Biochemist: How does a binder grip a site made largely of alanines and serines, with a few larger hydrophobic side chains and several charges? That is the problem posed by this Roadblock/LAMTOR2 domain-containing protein from Burkholderiales.

The target sequence is: MNITPRIKLAAESAIDTLMREIKGVKAVVISTEDGLELAARVENTAQVARLSAIASSLAALGAVAGEESQLGDCDNVTIEATHGHILMLQARHPDVTLIVSVVAGREAIIGQVLYFAKQATLSLQHA

The starting binder, an 84-residue helical minibinder, is: HSESEEEEENERQKRNLREQIKINKKIIKRVEESLKEKKEELKNEGGSMSPDELAKLKAEIRILEKFKAKIEAIIEKNREFIAQ

Predicted starting complex, target first:
Amino acid sequence: MNITPRIKLAAESAIDTLMREIKGVKAVVISTEDGLELAARVENTAQVARLSAIASSLAALGAVAGEESQLGDCDNVTIEATHGHILMLQARHPDVTLIVSVVAGREAIIGQVLYFAKQATLSLQHA
Amino acid sequence: HSESEEEEENERQKRNLREQIKINKKIIKRVEESLKEKKEELKNEGGSMSPDELAKLKAEIRILEKFKAKIEAIIEKNREFIAQ
Repeated sequence: MNITPRIKLAAESAIDTLMREIKGVKAVVISTEDGLELAARVENTAQVARLSAIASSLAALGAVAGEESQLGDCDNVTIEATHGHILMLQARHPDVTLIVSVVAGREAIIGQVLYFAKQATLSLQHA
Repeated sequence: HSESEEEEENERQKRNLREQIKINKKIIKRVEESLKEKKEELKNEGGSMSPDELAKLKAEIRILEKFKAKIEAIIEKNREFIAQ
């Protein structure tokens, strides 16, 4: 597992862009597949572990689902809930796979959240 | 970062991962409960199921076992980090 200062700085920059460009984002965590935090913007520190564990579970189930359906790797999972959305997107950097996890309220425009979260994954992959 | 700052950052990550292990163990417990129910169904009713019903039940068990194994692998990686 290779977390370089460059990747960590890219994660911090990606979060800043997400928070700037999207209204209604409540929490963002960028982590490794096994839950190591690179960057976060959360209301309290307990949210980091919670969202990271959720992201790991979504990635794990997504991987099984893709394999069982013969669709290959899972790129993202979106959960639409009563009061908002959870998005999990994978950034496949050559050295390490990262997860961008976003919690957004219902006031958020889901297409914008997905677009900018995808841009964040691309930025991380090329870091 | 000085070595003292890096050590503090490392300890924060260990606390983060310990919390994730607690959460992931709860997830595994719920999966194990579902697996137990489905395996009992297979044992008790499998002989009277249609081929389609049997295949669906076996697939459900396989998917849950694969999911559980992936979460267990994450917990093991977390424990290795904490032990450093």

Structural biologist: Small side chains leave backbone accessible, so both shape and hydrogen bonding could matter. Every structure and outcome here is predicted, not measured.

Biochemist: Take R30D + F67W in the binder. Arg30 has no steady contact, while Phe67 lies against target Ser57, Ala60 and Leu61. What does the pair do to the interaction?

Structural biologist: It is predicted to tighten it, and this variant becomes the running best. Trp67 still meets Ala60 and Leu61 and hydrogen-bonds to the Ser57 backbone. Its indole offers a donor that phenylalanine lacks, a plausible reason, though neither substitution is tested alone.

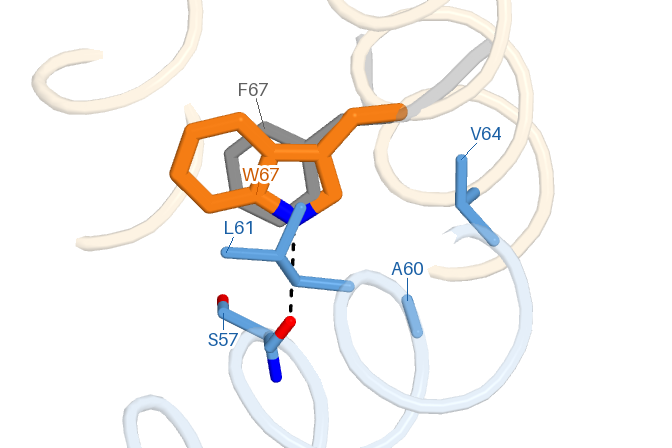
F67W beside target Ser57, Ala60 and Leu61, with the old side chain gray, the new one orange and target residues blue. Here and below, any dashes link polar atoms that lie close in one sampled model; the description keeps to bonds found in a majority of the models.

Biochemist: Binder Lys66 touches target Val64 and pairs with Glu68; binder Lys70 rests on Ala60 and Val64. How does K66I + K70A bind compared with the running best?

Structural biologist: More weakly, by prediction. Ile66 keeps Val64 but loses the salt bridge, and Ala70 only grazes Ala60. The lysines probably supply both charge and a long hydrocarbon reach.

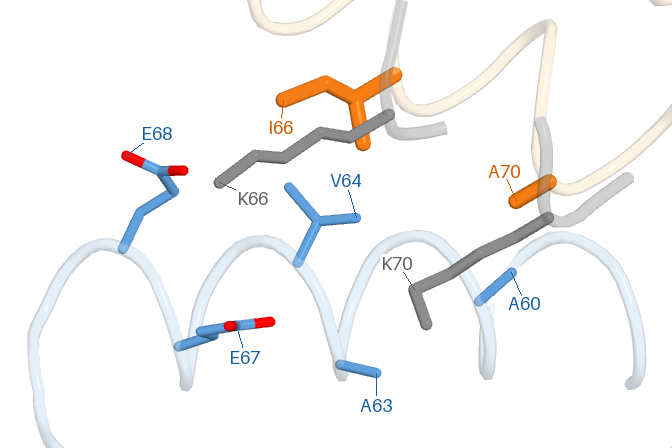
K66I + K70A near target Ala60, Val64 and Glu68.

Biochemist: Binder Leu17 covers target Gly35 and Leu36, and binder Ile23 meets Arg50 and Ala53. Is L17M + I23W likely to harm binding?

Structural biologist: Yes, harm is expected. Met17 retains only Leu36, and Trp23 finds no new partners, so its bulk may be poorly accommodated.

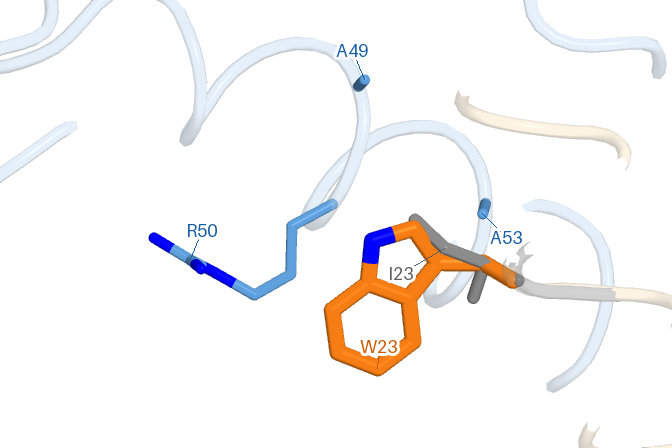
I23W near target Ala49, Arg50 and Ala53.

Biochemist: Binder Glu9 forms a salt bridge with target Lys8, and binder Phe81 sits on Leu36. Weaker or stronger with E9Y + F81Y?

Structural biologist: Neither, as modelled, so the running best stays. Tyr9 bonds to the target's Glu37 backbone, and Tyr81 touches Met1 as well as Leu36. These gains may simply offset the lost bridge.

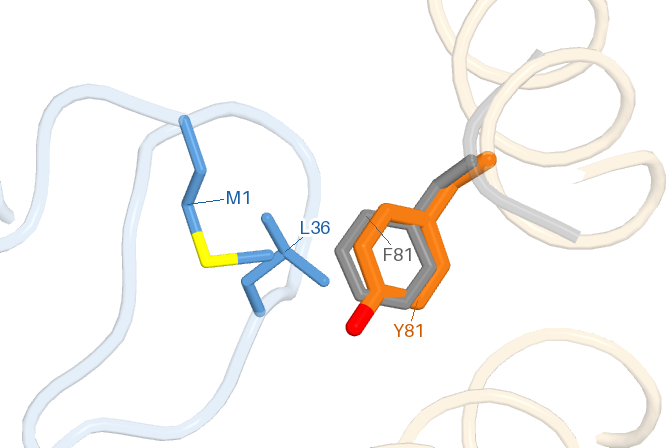
F81Y with target Met1 and Leu36.

Biochemist: Binder Arg12 has no steady partner, and binder Asn16 lies against target Ala49. Is R12Y + N16F likely to make the binder stickier?

Structural biologist: No, it is predicted to be far less sticky. No reliable bound arrangement emerges, so contacts cannot explain it, though a ring at 16 might crowd the target.

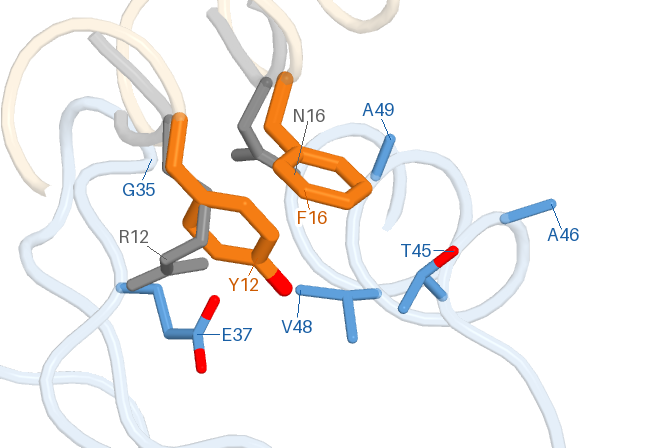
R12Y + N16F near target Gly35, Glu37 and Ala49.

Biochemist: Neither Lys26 nor Ala59 of the binder steadily touches the target. What does K26G + A59L do to the interaction?

Structural biologist: It tightens the computed interaction, and both substitutions carry forward. Gly26 makes no steady contact and Leu59 just brushes target Glu68, which leaves the gain largely unexplained.

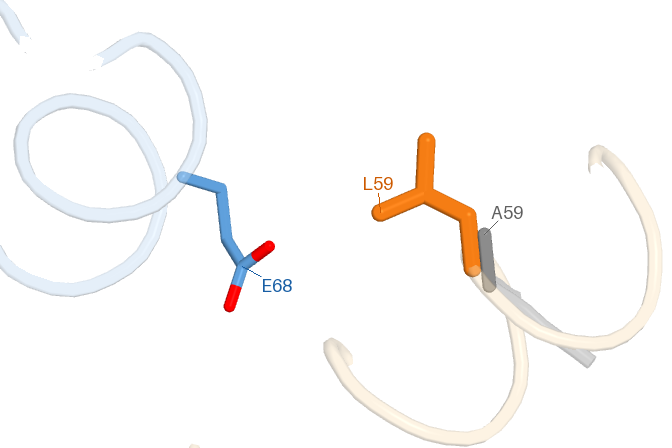
A59L beside target Glu68.

Biochemist: Binder Asn24 skims target Ala53 and Ser57, and binder Ile71 rests on that serine. How does N24I + I71L compare with the running best?

Structural biologist: It is predicted to bind more tightly and becomes the running best. Ile24 settles against Ala53 and Leu71 keeps Ser57, although binder Ile74 and Asn78 let go of target Asp34. Either substitution could improve the fit over these small residues.

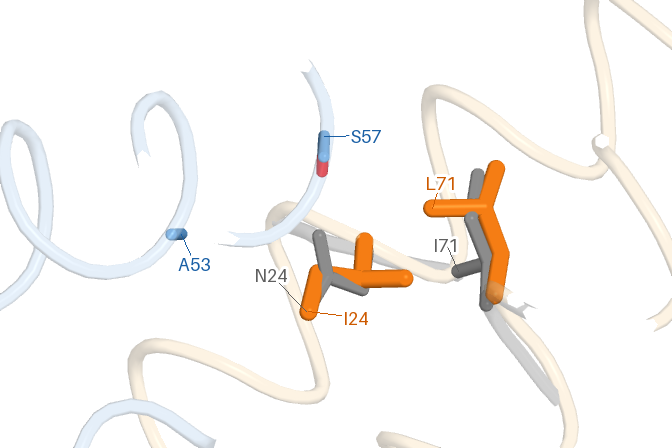
N24I + I71L with target Ala53 and Ser57.

Biochemist: Binder Arg62 pairs with target Glu68, and binder Ile63 contacts Val64. Is R62H + I63R likely to be harmful?

Structural biologist: Yes, predicted binding falls. His62 has no steady partner, and Arg63 takes over the Glu68 salt bridge but leaves Val64. Relocating the charge apparently fails to repay the lost hydrophobic contact.

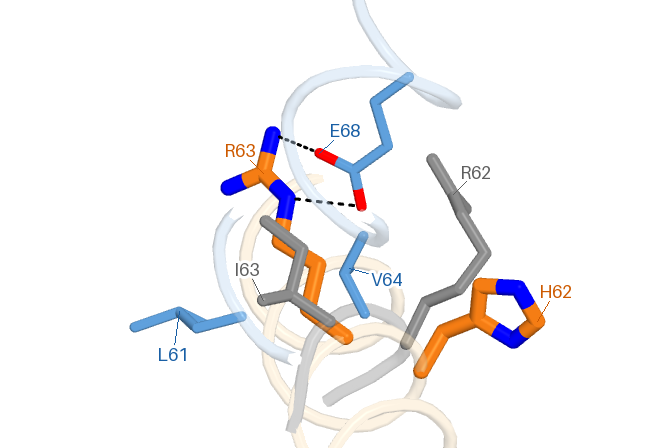
R62H + I63R near target Val64 and Glu68.

Biochemist: Binder Gln13 touches target Leu36 and bonds to the Glu37 backbone. Binder Gln20 bonds to the target's Gly35 backbone, nestling among Gly35, Ala49, Ser52 and Ala53. Weaker or stronger with Q13K + Q20D?

Structural biologist: Far weaker, by prediction. Both backbone bonds vanish. Lys13 keeps Leu36 but approaches the like-charged target Lys8, while Asp20 bonds to Ser52 and touches Ala53. Aspartate is shorter and lacks the amide donor, so partly burying its charge is probably costly.

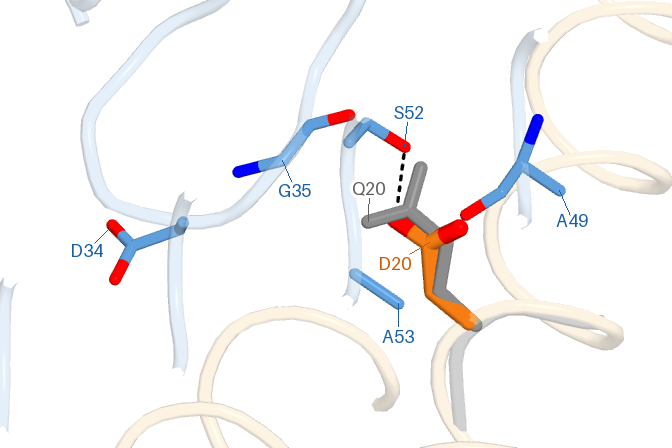
Q20D among target Gly35, Ala49, Ser52 and Ala53.

Biochemist: Binder Asn16 contacts target Ala49, which binder Glu19 scarcely reaches. Is N16S + E19Q likely to be stickier?

Structural biologist: No, expected binding is about unchanged, and the pair is not kept. Ser16 only grazes Ala49 while Gln19 now rests on it, perhaps an even trade.

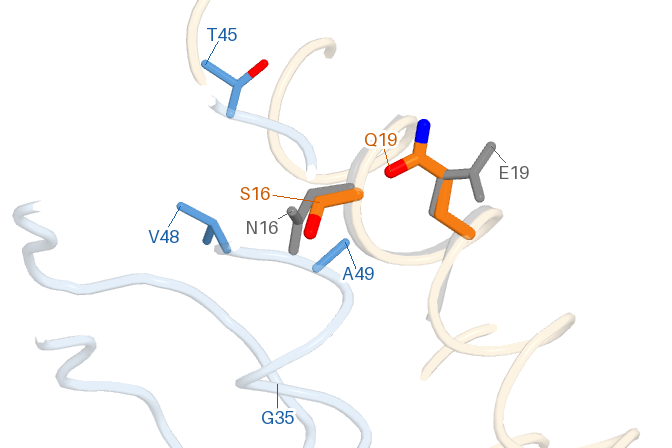
N16S + E19Q near target Val48 and Ala49.

Biochemist: Binder Glu9 now lacks a steady partner, and binder Lys70 spans target Ala60 and Val64. What does E9K + K70R do?

Structural biologist: It loosens the modelled interaction. Lys9 sits near target Lys8, Arg70 loses Val64, and binder Gln20 trades target Gly35 for other hydrogen bonds. Repulsion and poorer packing may both contribute.

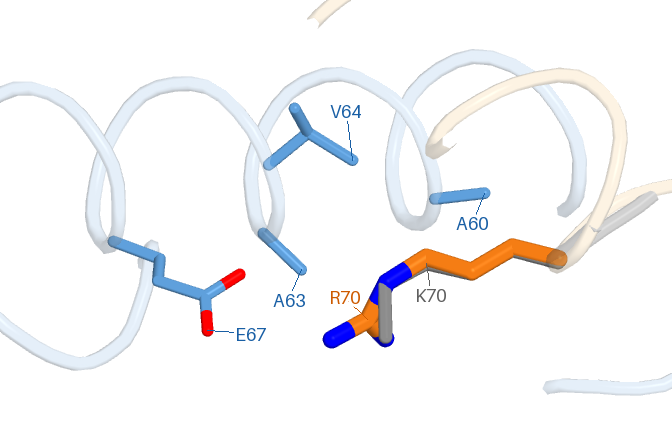
K70R near target Ala60 and Val64.

Biochemist: Binder Gln20 holds the target's Gly35 backbone, and binder Leu71 meets Ser57. How does Q20D + L71F bind relative to the running best?

Structural biologist: Far more weakly, as computed, with no dependable placement on the target. Both Asp20 variants fare very badly, which casts suspicion on aspartate without clearing Phe71.

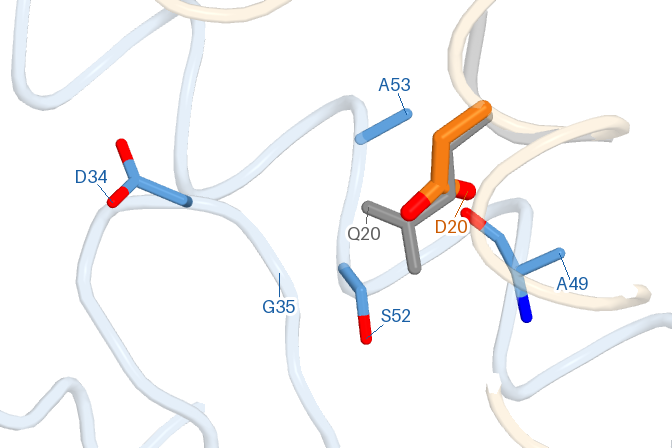
Q20D near target Gly35, Ser52 and Ala53, with the variant laid onto the earlier design's pose.

Biochemist: Binder Gln13 engages target Leu36 and Glu37, while binder Ala73 has no steady contact. Is Q13L + A73G likely to hurt?

Structural biologist: Yes, weaker binding is predicted. Leu13 keeps Leu36 but cannot bond to the Glu37 backbone, and binder Gln20 shifts its bonding away from target Gly35. Glycine may also destabilize the second helix.

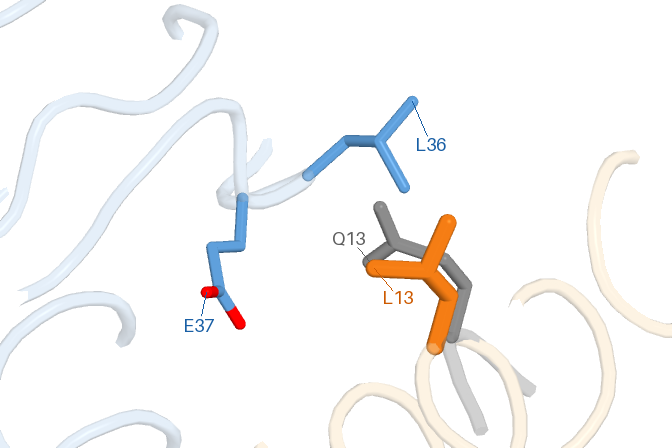
Q13L beside target Leu36 and Glu37.

Biochemist: Q13K + W67M replaces that same glutamine and the binder tryptophan on target Ser57, Ala60 and Leu61. Weaker or stronger?

Structural biologist: Much weaker in the prediction, and the complex is too uncertain to read. Removing two side chains that bond to target backbone could release both helices.

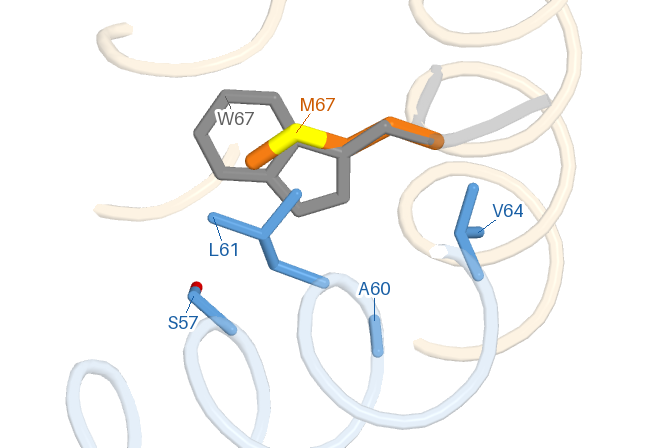
W67M near target Ser57, Ala60 and Leu61.

Biochemist: Binder Ile24 sits on target Ala53, and binder Phe81 on Leu36. Is I24H + F81Y likely to be stickier?

Structural biologist: No, predicted binding is about the same, and the running best stands. Both new residues keep those partners, suggesting that these positions tolerate some polarity.

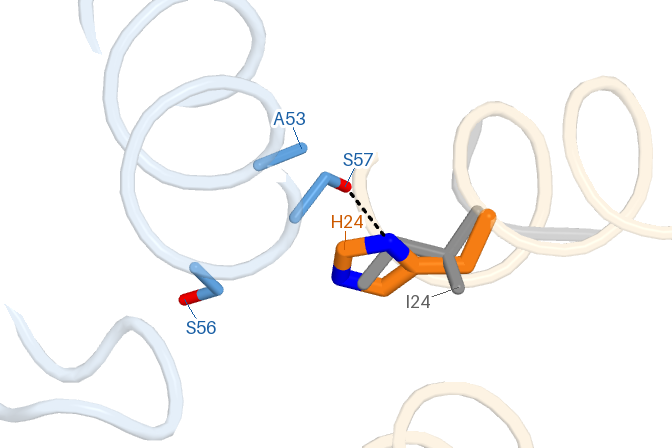
I24H near target Ala53, Ser56 and Ser57.

Biochemist: Binder Gln13 bonds to target Glu37, and binder Ile23 lies against Arg50 and Ala53. What does Q13H + I23D do?

Structural biologist: It greatly loosens the predicted interaction, leaving no trustworthy bound structure. Aspartate might seem suited to Arg50, but it removes nonpolar surface, and histidine may not reproduce glutamine's bond.

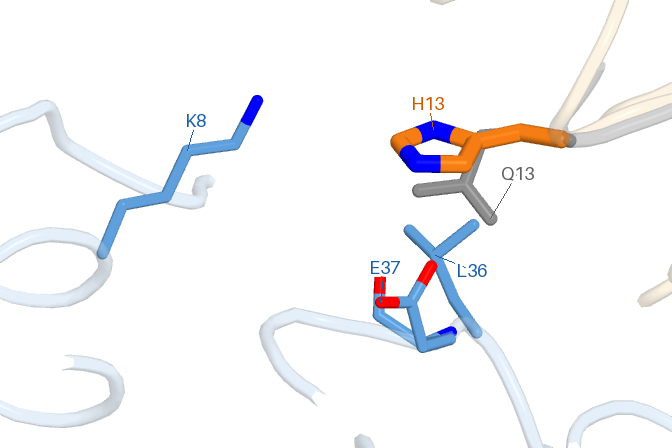
Q13H near target Lys8, Leu36 and Glu37.

Biochemist: Binder Asn16 touches target Ala49, and binder Arg62 pairs with Glu68. How does N16F + R62K compare with the running best?

Structural biologist: It is expected to bind far more weakly, and its position is unresolved. Lysine preserves the charge, and both Phe16 variants suffer badly, so the ring is the likelier cause.

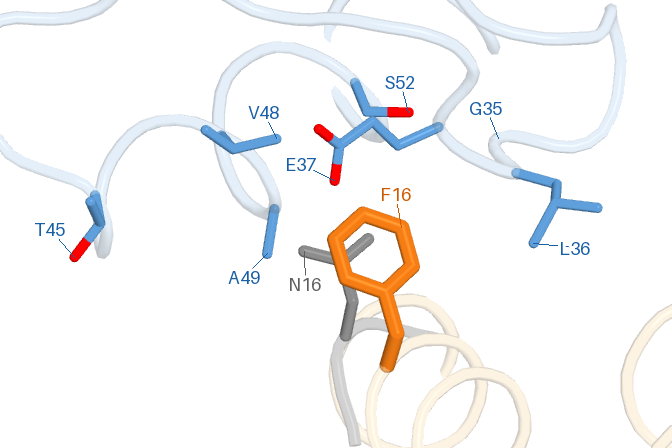
N16F near target Gly35, Val48 and Ala49.

Biochemist: In the running best, Arg12 now forms a salt bridge with target Glu37, and binder Ile24 meets Ala53. Is R12M + I24R likely to be harmful?

Structural biologist: Yes, computed binding weakens. Met12 has no steady contact, while Arg24 keeps Ala53 and bonds to target Ser56. That bond may not cover the cost of the lost bridge.

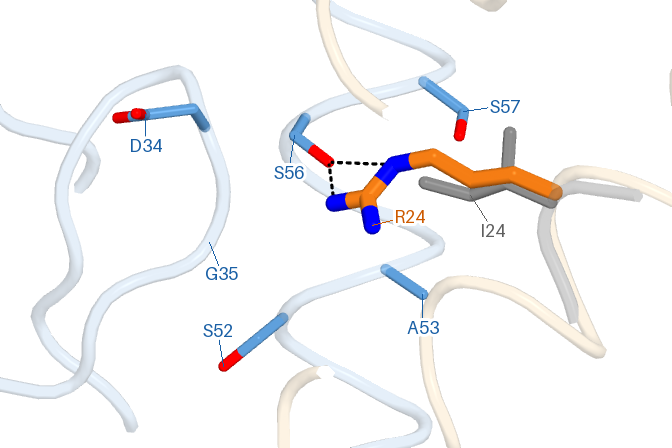
I24R near target Ala53 and Ser56.

Biochemist: Which design is best overall?

Structural biologist: The one carrying N24I + K26G + R30D + A59L + F67W + I71L, predicted to bind far better than the start.

Its sequence is: HSESEEEEENERQKRNLREQIKIIKGIIKDVEESLKEKKEELKNEGGSMSPDELAKLKLEIRILEKWKAKLEAIIEKNREFIAQ

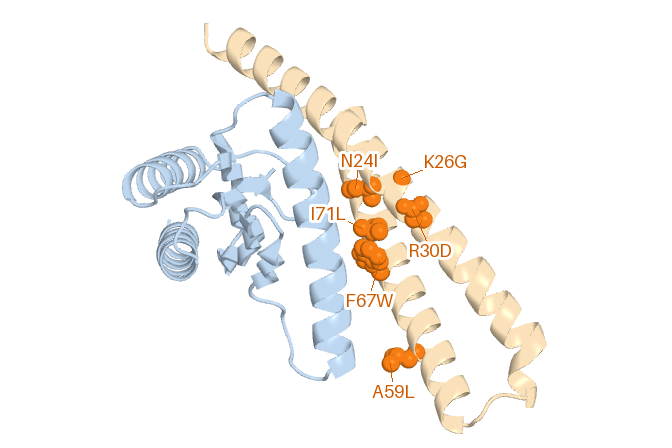
The final complex, with the target pale blue, the binder pale orange and side chains that differ from the start as orange spheres.

Biochemist: So what does this target want from a binder?

Structural biologist: The substitutions come in pairs, so individual preferences are inferences. The predictions favor side chains that hydrogen-bond to target backbone: binder Gln13 to Glu37, Gln20 to Gly35, and Trp67 to Ser57. Around them, they favor moderate aliphatic side chains at binder positions 23, 24, 63 and 71, though histidine seems tolerated at 24, as does tyrosine in place of Phe81.

They also favor positive partners for the target's glutamates, with binder Arg12 at Glu37, Arg62 at Glu68, and Lys66 at Glu67 and Glu68, while binder Lys70 lies across target Ala60 and Val64. They argue against large rings at binder positions 16 and 23, aspartate at 20 or 23, shortening the two interface lysines at 66 and 70, and positive charge near target Lys8.